# Reshaping a nanobody against an archaeal exosome protein

The target is an exosome protein from Methanosarcinales, possibly a single domain of it: MFHYIHLRTSAQATEDPEKVRSALKLLLPPPGRLAKKDSITVHETITTGYHANPIIVMEAELKQNKDCQYLVDRIREHLGPAGISQLAAELENRVDDDCNLYIRFNKQEAYLGKLMTTTKSDSILIRIKIKAYPARPKNTIQIARSLLGVGE

The starting binder is a nanobody (VHH) of 125 residues: DVQLVESGGGLVQPGGSLRLSCAASGRIFRNFDMGWFRQAPGKEREFVVAIGLDGKTNDAVSLEGRFTISRDNAKNTVYLQINSLRPEDTAVYYCASGFFAGDDDHFVPEFMDYWGQGTLVTVSS

Modelled complex:
Amino acid sequence: MFHYIHLRTSAQATEDPEKVRSALKLLLPPPGRLAKKDSITVHETITTGYHANPIIVMEAELKQNKDCQYLVDRIREHLGPAGISQLAAELENRVDDDCNLYIRFNKQEAYLGKLMTTTKSDSILIRIKIKAYPARPKNTIQIARSLLGVGE
Amino acid sequence: DVQLVESGGGLVQPGGSLRLSCAASGRIFRNFDMGWFRQAPGKEREFVVAIGLDGKTNDAVSLEGRFTISRDNAKNTVYLQINSLRPEDTAVYYCASGFFAGDDDHFVPEFMDYWGQGTLVTVSS
């Protein structure tokens, strides 16, 4: 059901980068659960922000189906049936024309071990590239409902 | 792919006002932060104003609140209202969008994923 999943977040100069890394890692398979050895690499780059402060951008890409499924299972586990129902009701606004599903999680809650969706830009952004055939938003939404376990 | 199309540029006199529009295609509008940048001749592209998914706006402090962004979700359009125009506001104005803009510190070109082609604003001295 997945081509890949991309995760992106940042640590601003006023944030503890280790807490932001911990928040990102909540969504990732631990080393003993990877589909393949080193199947996931977390890339960190430093960019200069508008106020001339360094920003650490943290990105990961999950290309193996087992790793993608682990992430989706974590989302379903943390949100529960009610949270999944709310997410499913928003799929028209979360799916683009290129078969991507977007979900944003609160950074502060994630480093505390909780996945909570947010509408704020300061987030952990999840982009799920869905295998839809034909590649249309209607089909992508149908597959997204299935992978989220809507109605289970 | 996503397209951003700016309009409304032109020649204005100092002290005048102008409203720019940016029409977004596809589903980009619902998933991304939107903003305006400008580039004066011989200068680097600089942040002007942005609006987030939650409707929160951020503007460049040096522009003294003369630049206001708004969005119309029904039309997938953002607007830039420019008031009290000065000759130094002469620039090409670009609409931009980003998957991840966080707070105002993220409004730099490196975090923008899509760009319009730009619209020229000329303020005669």
């Amino acid at each position: 059901m997945f081509h890949y999943i991309h995760l992106r977040t940042s640590a601003q100069a006023t944030e503890d980068p280790e807490k932001v890394r911990s928040a990102l890692k909540l969504l990732l398979p631990p080393p003993g659960r990877l589909a393949k050895k080193d199947s996931i690499t977390v890339h960190e780059t430093i960019t200069t922000g508008y106020h001339a402060n360094p920003i650490i951008v943290m990105e990961a890409e999950l290309k193996q189906n087992k790793d993608c499924q682990y992430l989706v299972d974590r989302i379903r586990e943390h949100l529960g049936p009610a949270g999944i129902s709310q997410l499913a009701a928003e799929l028209e606004n979360r799916v683009d024309d290129d078969c991507n599903l977007y979900i944003r999680f609160n950074k502060q809650e994630a480093y505390l071990g909780k996945l909570m969706t947010t509408t704020k830009s300061d987030s952990i952004l999840i982009r799920i590239k869905i295998k839809a055939y034909p590649a249309r938003p209607k089909n992508t939404i149908q597959i997204a409902r299935s992978l989220l376990g809507v109605g289970e | 792919d996503v397209q951003l199309v700016e309009s409304g540029g032109g020649l204005v006199q100092p002290g005048g006002s102008l409203r720019l529009s940016c029409a977004a295609s596809g589903r980009i509008f619902r998933n991304f932060d939107m903003g305006w940048f400008r580039q004066a001749p011989g200068k680097e592209r600089e942040f002007v104003v942005a609006i987030g998914l939650d409707g929160k706006t951020n503007d460049a402090v040096s522009l003294e609140g003369r630049f206001t962004i708004s969005r119309d979700n029904a039309k997938n359009t953002v607007y830039l209202q420019i008031n009290s125009l000065r000759p130094e506001d002469t620039a090409v104005y670009y609409c931009a969008s980003g998957f991840f803009a966080g707070d105002d510190d993220h409004f730099v070109p490196e975090f923008m994923d899509y760009w319009g082609q730009g619209t020229l604003v000329t303020v005669s001295s």

One side of the target site offers T47, G49, Y50, H51, I55 and V57, where much of the nanobody's CDR3 loop rests. The other, facing CDR1, has an acidic loop running from E92 to D97. Target R8, Y102, R104 and the loop around S121 complete the surface.

Every structure and binding effect here is predicted, not measured. Numbering is sequential along each chain and follows no antibody scheme. Each trial makes one or two swaps in the working design, the best binder so far, and only improvements carry forward.

## The CDR3 and CDR1 surfaces

Trial 1. What does V108->L do in CDR3?

Result: The design is less likely to bind, by the model. Valine rests against target G49 and Y50, whereas leucine meets target T47. Nearby, binder D105 loses its backbone hydrogen bond with target Y50, and binder H106 its bond to target S10. Both side chains are hydrophobic, so the trouble is probably shape, with the longer one nudging the loop out of place.

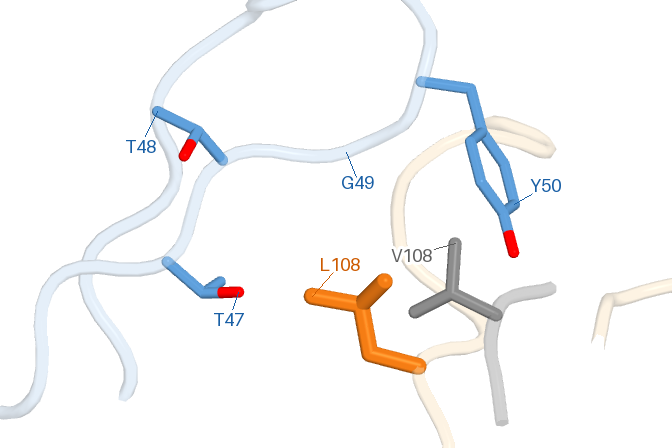
V108->L is shown with the old side chain in gray, the new one in orange and target T47, T48, G49 and Y50 in blue. Here and below, any dashes link polar atoms that lie close in one sampled model; the text counts only contacts that most of the models share.

Trial 2. How does G26->A/D104->P, spanning CDR1 and CDR3, fare?

Result: The model finds it far less likely to bind. Binder G26 only grazes target D97, while binder D104 hydrogen-bonds to target H51. The variant has no reliable pose. Proline cannot make that side-chain bond, and both swaps restrict the backbone, so either could be responsible.

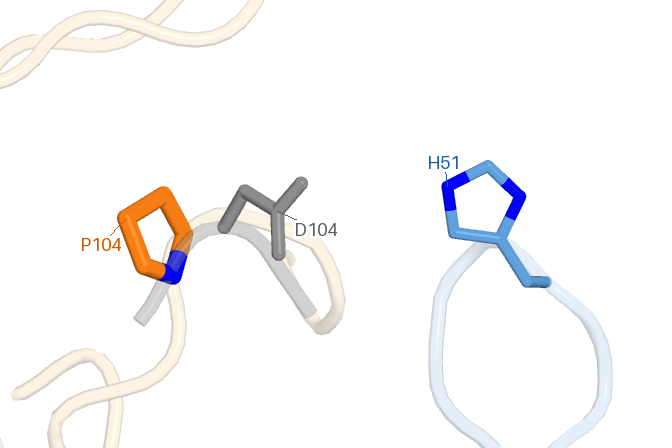
D104->P is shown beside target H51.

Trial 3. What about N31->D in CDR1?

Result: Predicted binding becomes far less likely. The asparagine hydrogen-bonds to the backbone of target N93, and its own backbone bonds to target R104. With aspartate, the binder cannot be placed with confidence. The shape hardly changes, which suggests that a negative charge is unwelcome beside the target's acidic loop.

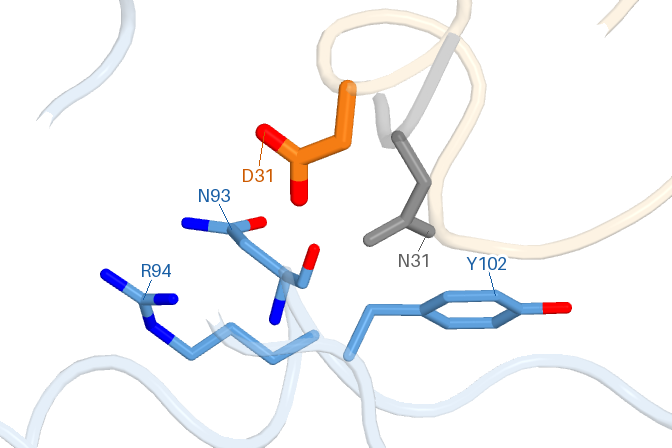
N31->D appears with target N93, R94 and Y102.

Trial 4. Does F111->R suit CDR3?

Result: By the model, this variant is less likely to bind. Phenylalanine covers target T47, I55 and V57, a largely nonpolar patch. Arginine keeps only the T47 contact and brings its positive charge close to target R8. Lost packing and repulsion are both plausible costs.

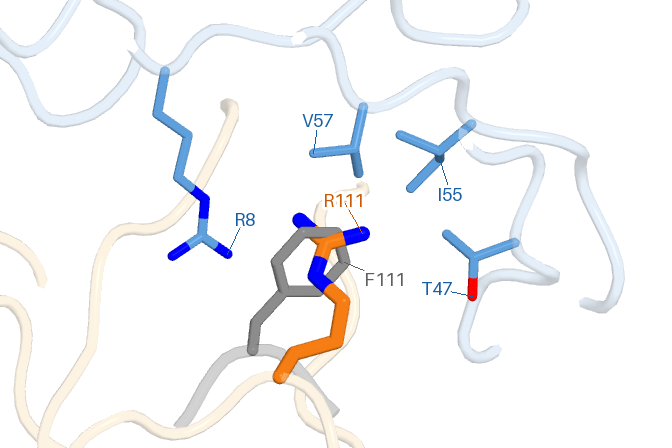
F111->R is drawn with target R8, T47, I55 and V57.

Trial 5. What happens with F99->R, earlier in the same loop?

Result: Binding is less likely in the prediction. Binder F99 lies against target Y102 and L125, with its backbone bonded to target R104. The arginine variant gives no dependable pose, but it presumably trades useful ring packing for a positive charge near the target's own arginines.

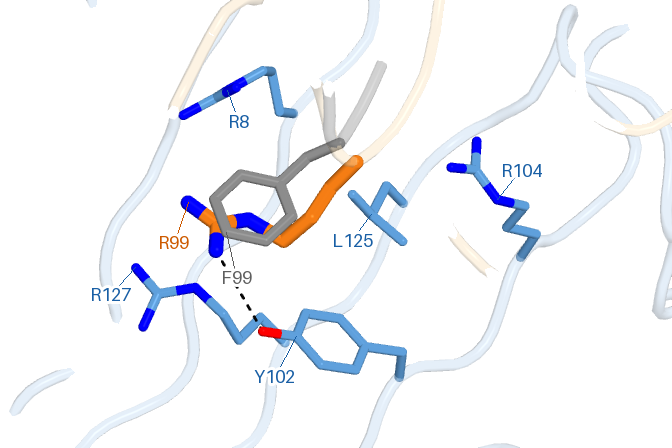
F99->R is shown among target R8, Y102, R104, L125 and R127.

Trial 6. How does CDR1 respond to R30->T?

Result: The swap leaves the modelled design less likely to bind. Arginine leans on target N93, which the shorter threonine scarcely reaches. Over in CDR3, binder H106 also loses contact with target S10 and Q12, so the long side chain may help seat the whole binder.

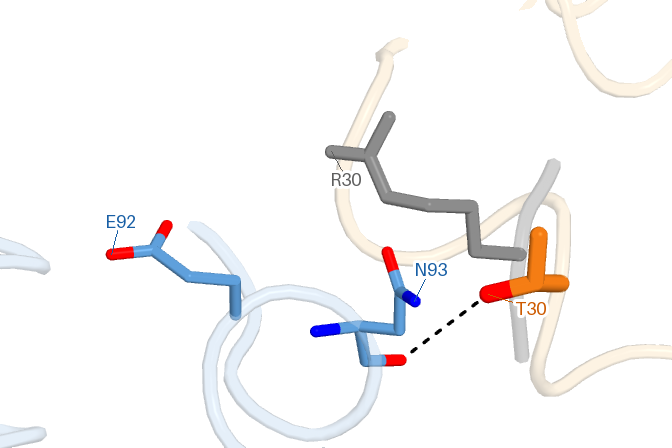
R30->T appears beside target E92 and N93.

Trial 7. What comes of N31->S/D105->T, in CDR1 and CDR3?

Result: This pair is less likely to bind, by the model. Serine preserves the hydrogen bonds to target N93 and R104. Threonine finds no lasting contact, whereas binder D105 bonds backbone to backbone with target Y50 and sits against target H51 and I55. That points toward position 105, although the trial does not separate the swaps.

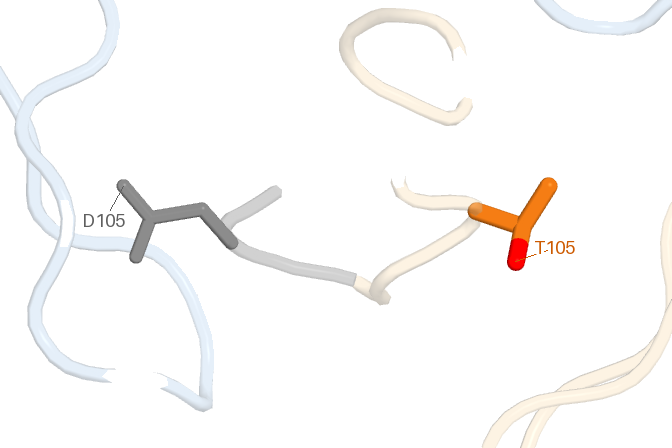
D105->T is shown with the old binder laid onto the new pose and no target residue near enough to draw.

Trial 8. And D33->W/D104->N, in the same two loops?

Result: The model rates the design far less likely to bind. Beforehand, binder D33 hydrogen-bonds to target S121 and binder D104 to target H51; afterward, no trustworthy pose emerges. Tryptophan may be too bulky, or the lost negative charges may matter. The starting sequence remains the working design.

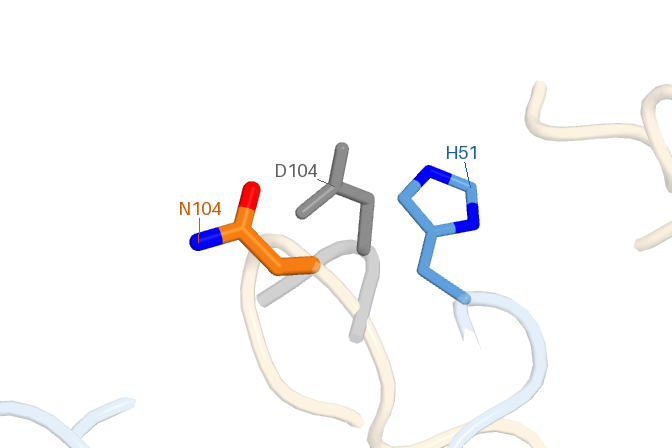
D104->N is drawn next to target H51.

Trial 9. What is the effect of F32->T in CDR1?

Result: The design is more likely to bind, by the model, and the swap is kept. Phenylalanine rests on target Y102, while threonine just brushes target R104. Binder F100 gains packing against target L125, and binder D103 a backbone hydrogen bond to target S121, though binder D33 and L53 lose contacts. A smaller residue may let CDR3 settle differently, but this mixed exchange does not clearly explain the gain.

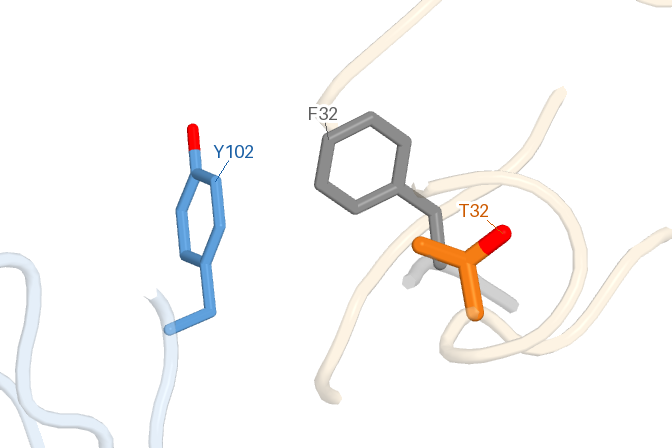
F32->T is shown with target Y102.

Trial 10. How does D104->Y play out in CDR3?

Result: Compared with the new working design, it is predicted to be less likely to bind. Aspartate's hydrogen bond to target H51 disappears, and tyrosine finds no stable partner. The pose shifts, restoring contacts for binder D33 and L53 but taking binder F99 off target Y102 and R104. The short acidic side chain may help position CDR3, which would also fit the proline and asparagine variants.

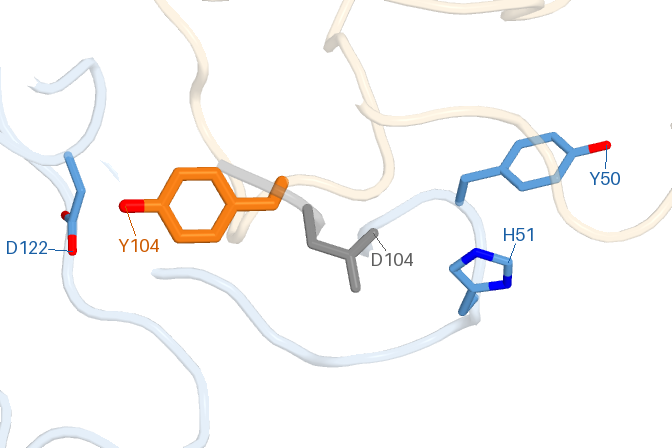
D104->Y appears with target Y50, H51 and D122.

## CDR1, CDR2 and the target loops they face

Trial 11. What does N31->I/N58->Y do across CDR1 and CDR2?

Result: Binding becomes more likely, by the model, and both swaps join the working design. Binder position 31 gives up its backbone bond to target R104 and now packs against target R94. Position 58 goes from no lasting contact to a light touch on target S121. Meanwhile, binder D33 gains a salt bridge with target R104, and binder D54 a backbone bond with target T119. The benefit may lie in this wider rearrangement, and neither swap can claim it alone.

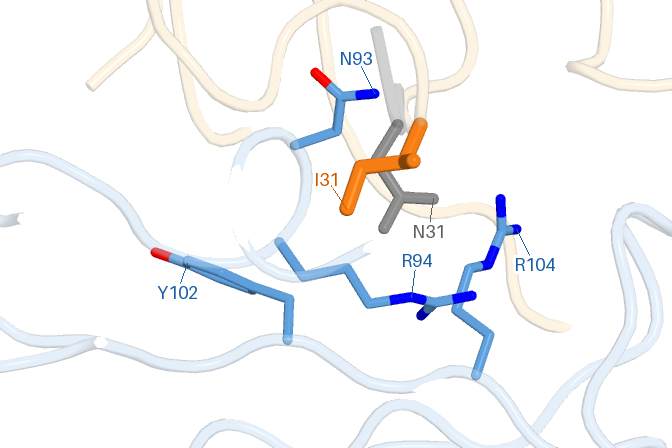
N31->I is drawn with target N93, R94, Y102 and R104.

Trial 12. Where does R27->L/Y114->W, in CDR1 and CDR3, lead?

Result: The model makes this variant far less likely to bind. Binder R27 forms a salt bridge with target E92, bonds to the backbone of target V95 and lies along target D96 and P137. Leucine holds none of these. Binder position 114 only skims the target with either ring, so losing a positive charge at the acidic loop is the likelier cause, though it is not tested alone.

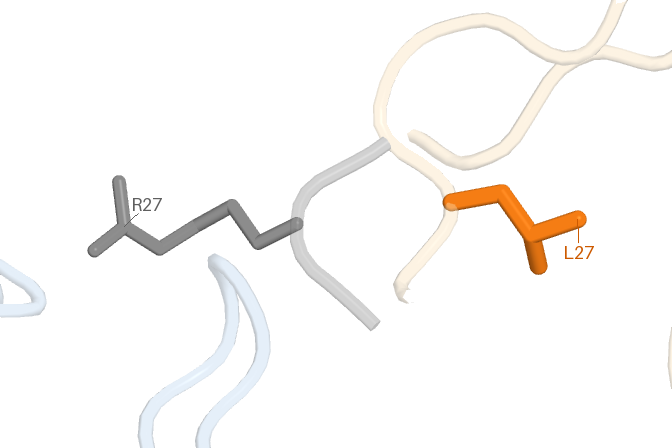
R27->L is shown with the old binder overlaid on the new pose and no target residue within drawing range.

Trial 13. What changes with D54->T in CDR2?

Result: The design comes out less likely to bind in the model. Aspartate sits against target K120 and shares a backbone hydrogen bond with target T119, while threonine only grazes T119. A side chain can influence a backbone bond, and threonine's branching may favor a different local shape.

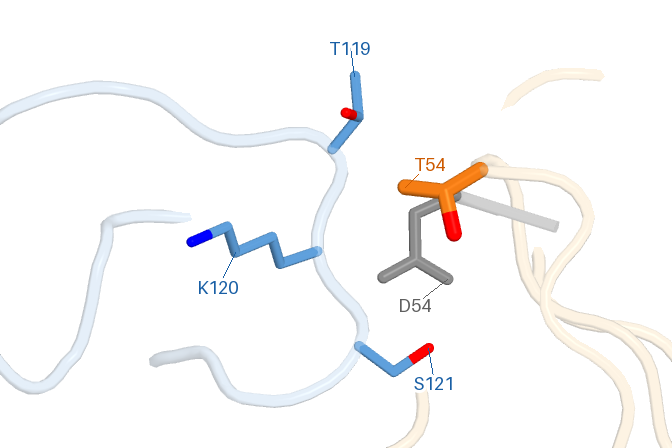
D54->T appears beside target T119, K120 and S121.

## CDR3 and CDR1 across the target's strands

Trial 14. How does I31->N/E110->A, in CDR1 and CDR3, turn out?

Result: It is far less likely to bind, by the model. Asparagine exchanges isoleucine's packing on target R94 for its earlier bonds to target N93 and R104, and binder D54 loses its bond with target T119. Alanine removes a faint contact with target T47. Either swap could contribute, but regaining hydrogen bonds evidently does not ensure a better prediction.

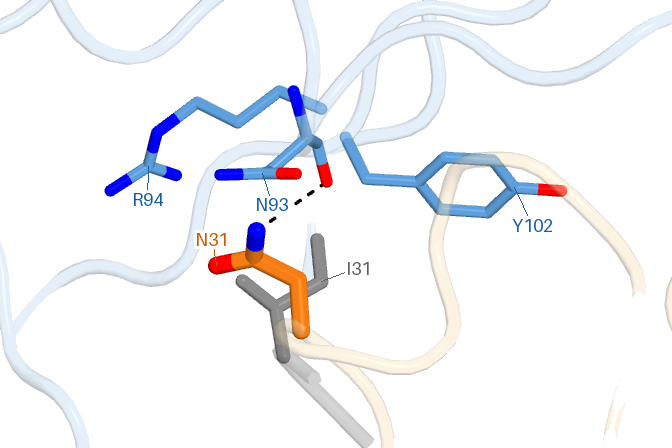
I31->N is shown with target N93, R94 and Y102.

Trial 15. What does H106->G bring to CDR3?

Result: The model finds the design far more likely to bind, so the swap stays. By this stage the histidine has no steady target partner, and glycine merely brushes target I55. Gains appear elsewhere: binder R27 adds contacts with target D97, and binder R30 returns to target N93, although binder F100 loses contacts. Removing an idle side chain and freeing the backbone may let the binder seat better.

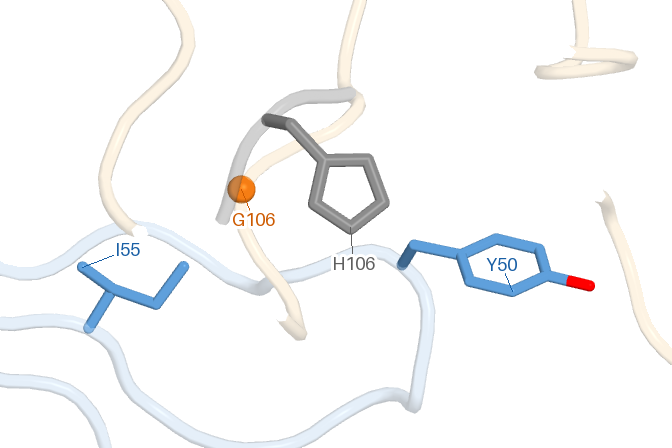
H106->G is drawn with target Y50 and I55.

Trial 16. What follows from I31->N/F100->Y, in CDR1 and CDR3?

Result: Binding is far less likely, by the model. Binder I31 now nestles against target R94, V95, D96 and Y102, and asparagine trades all that packing for contact with target N93. Binder D54 again loses its bond with target T119. Either ring at binder position 100 touches the target only lightly. The parallel with trial 14 suggests that isoleucine matters, though neither trial isolates it.

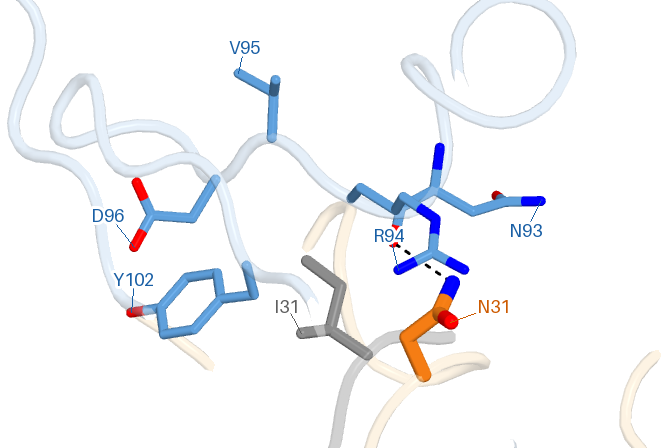
I31->N appears among target N93, R94, V95, D96 and Y102.

## The whole interface

The best design is the one from trial 15, carrying N31->I/F32->T/N58->Y/H106->G. By the model, it is far more likely to bind than the start, and its interface is predicted with confidence.

Its sequence is: DVQLVESGGGLVQPGGSLRLSCAASGRIFRITDMGWFRQAPGKEREFVVAIGLDGKTYDAVSLEGRFTISRDNAKNTVYLQINSLRPEDTAVYYCASGFFAGDDDGFVPEFMDYWGQGTLVTVSS

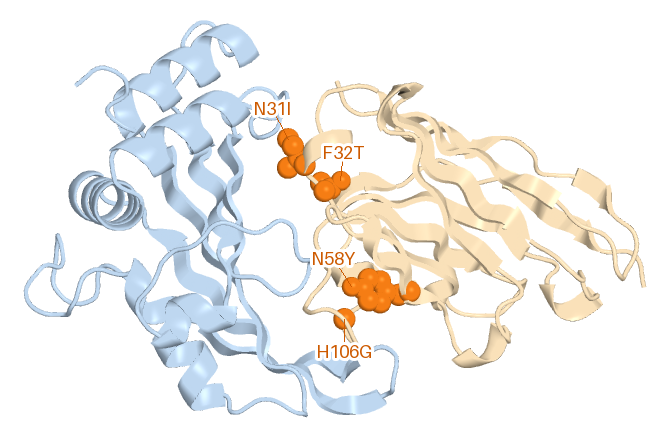
The final complex shows the target in pale blue and the binder in pale orange, with side chains that differ from the start as orange spheres.

At the target's acidic loop, the predictions favor long, positive side chains: binder R27 pairs with target E92, and binder R30 rests on target N93. Beside them, they lean toward a hydrophobic isoleucine at 31, which arrives together with tyrosine at 58. Binder D33 supplies a negative partner for target R104, and binder D54 holds a backbone bond with target T119.

On the target's strands, the predictions favor nonpolar rings, with binder F99 against target Y102 and L125, and binder F111 against target T47 and V57. Around target Y50, they favor a compact valine at binder 108 and, apparently, aspartate at 105, which bonds to the backbone of target Y50, H51 and N53. Aspartate is also preferred at binder 104, although it is not among the final design's main contacts.

Smaller residues do better at binder 32 and 106, where threonine and glycine may give their neighbors room. The predictions argue against a negative charge at 31, arginine at 99 or 111, extra bulk at 104 or 108, and threonine at 30 or 54. With less certainty, they also argue against giving up the arginine at 27.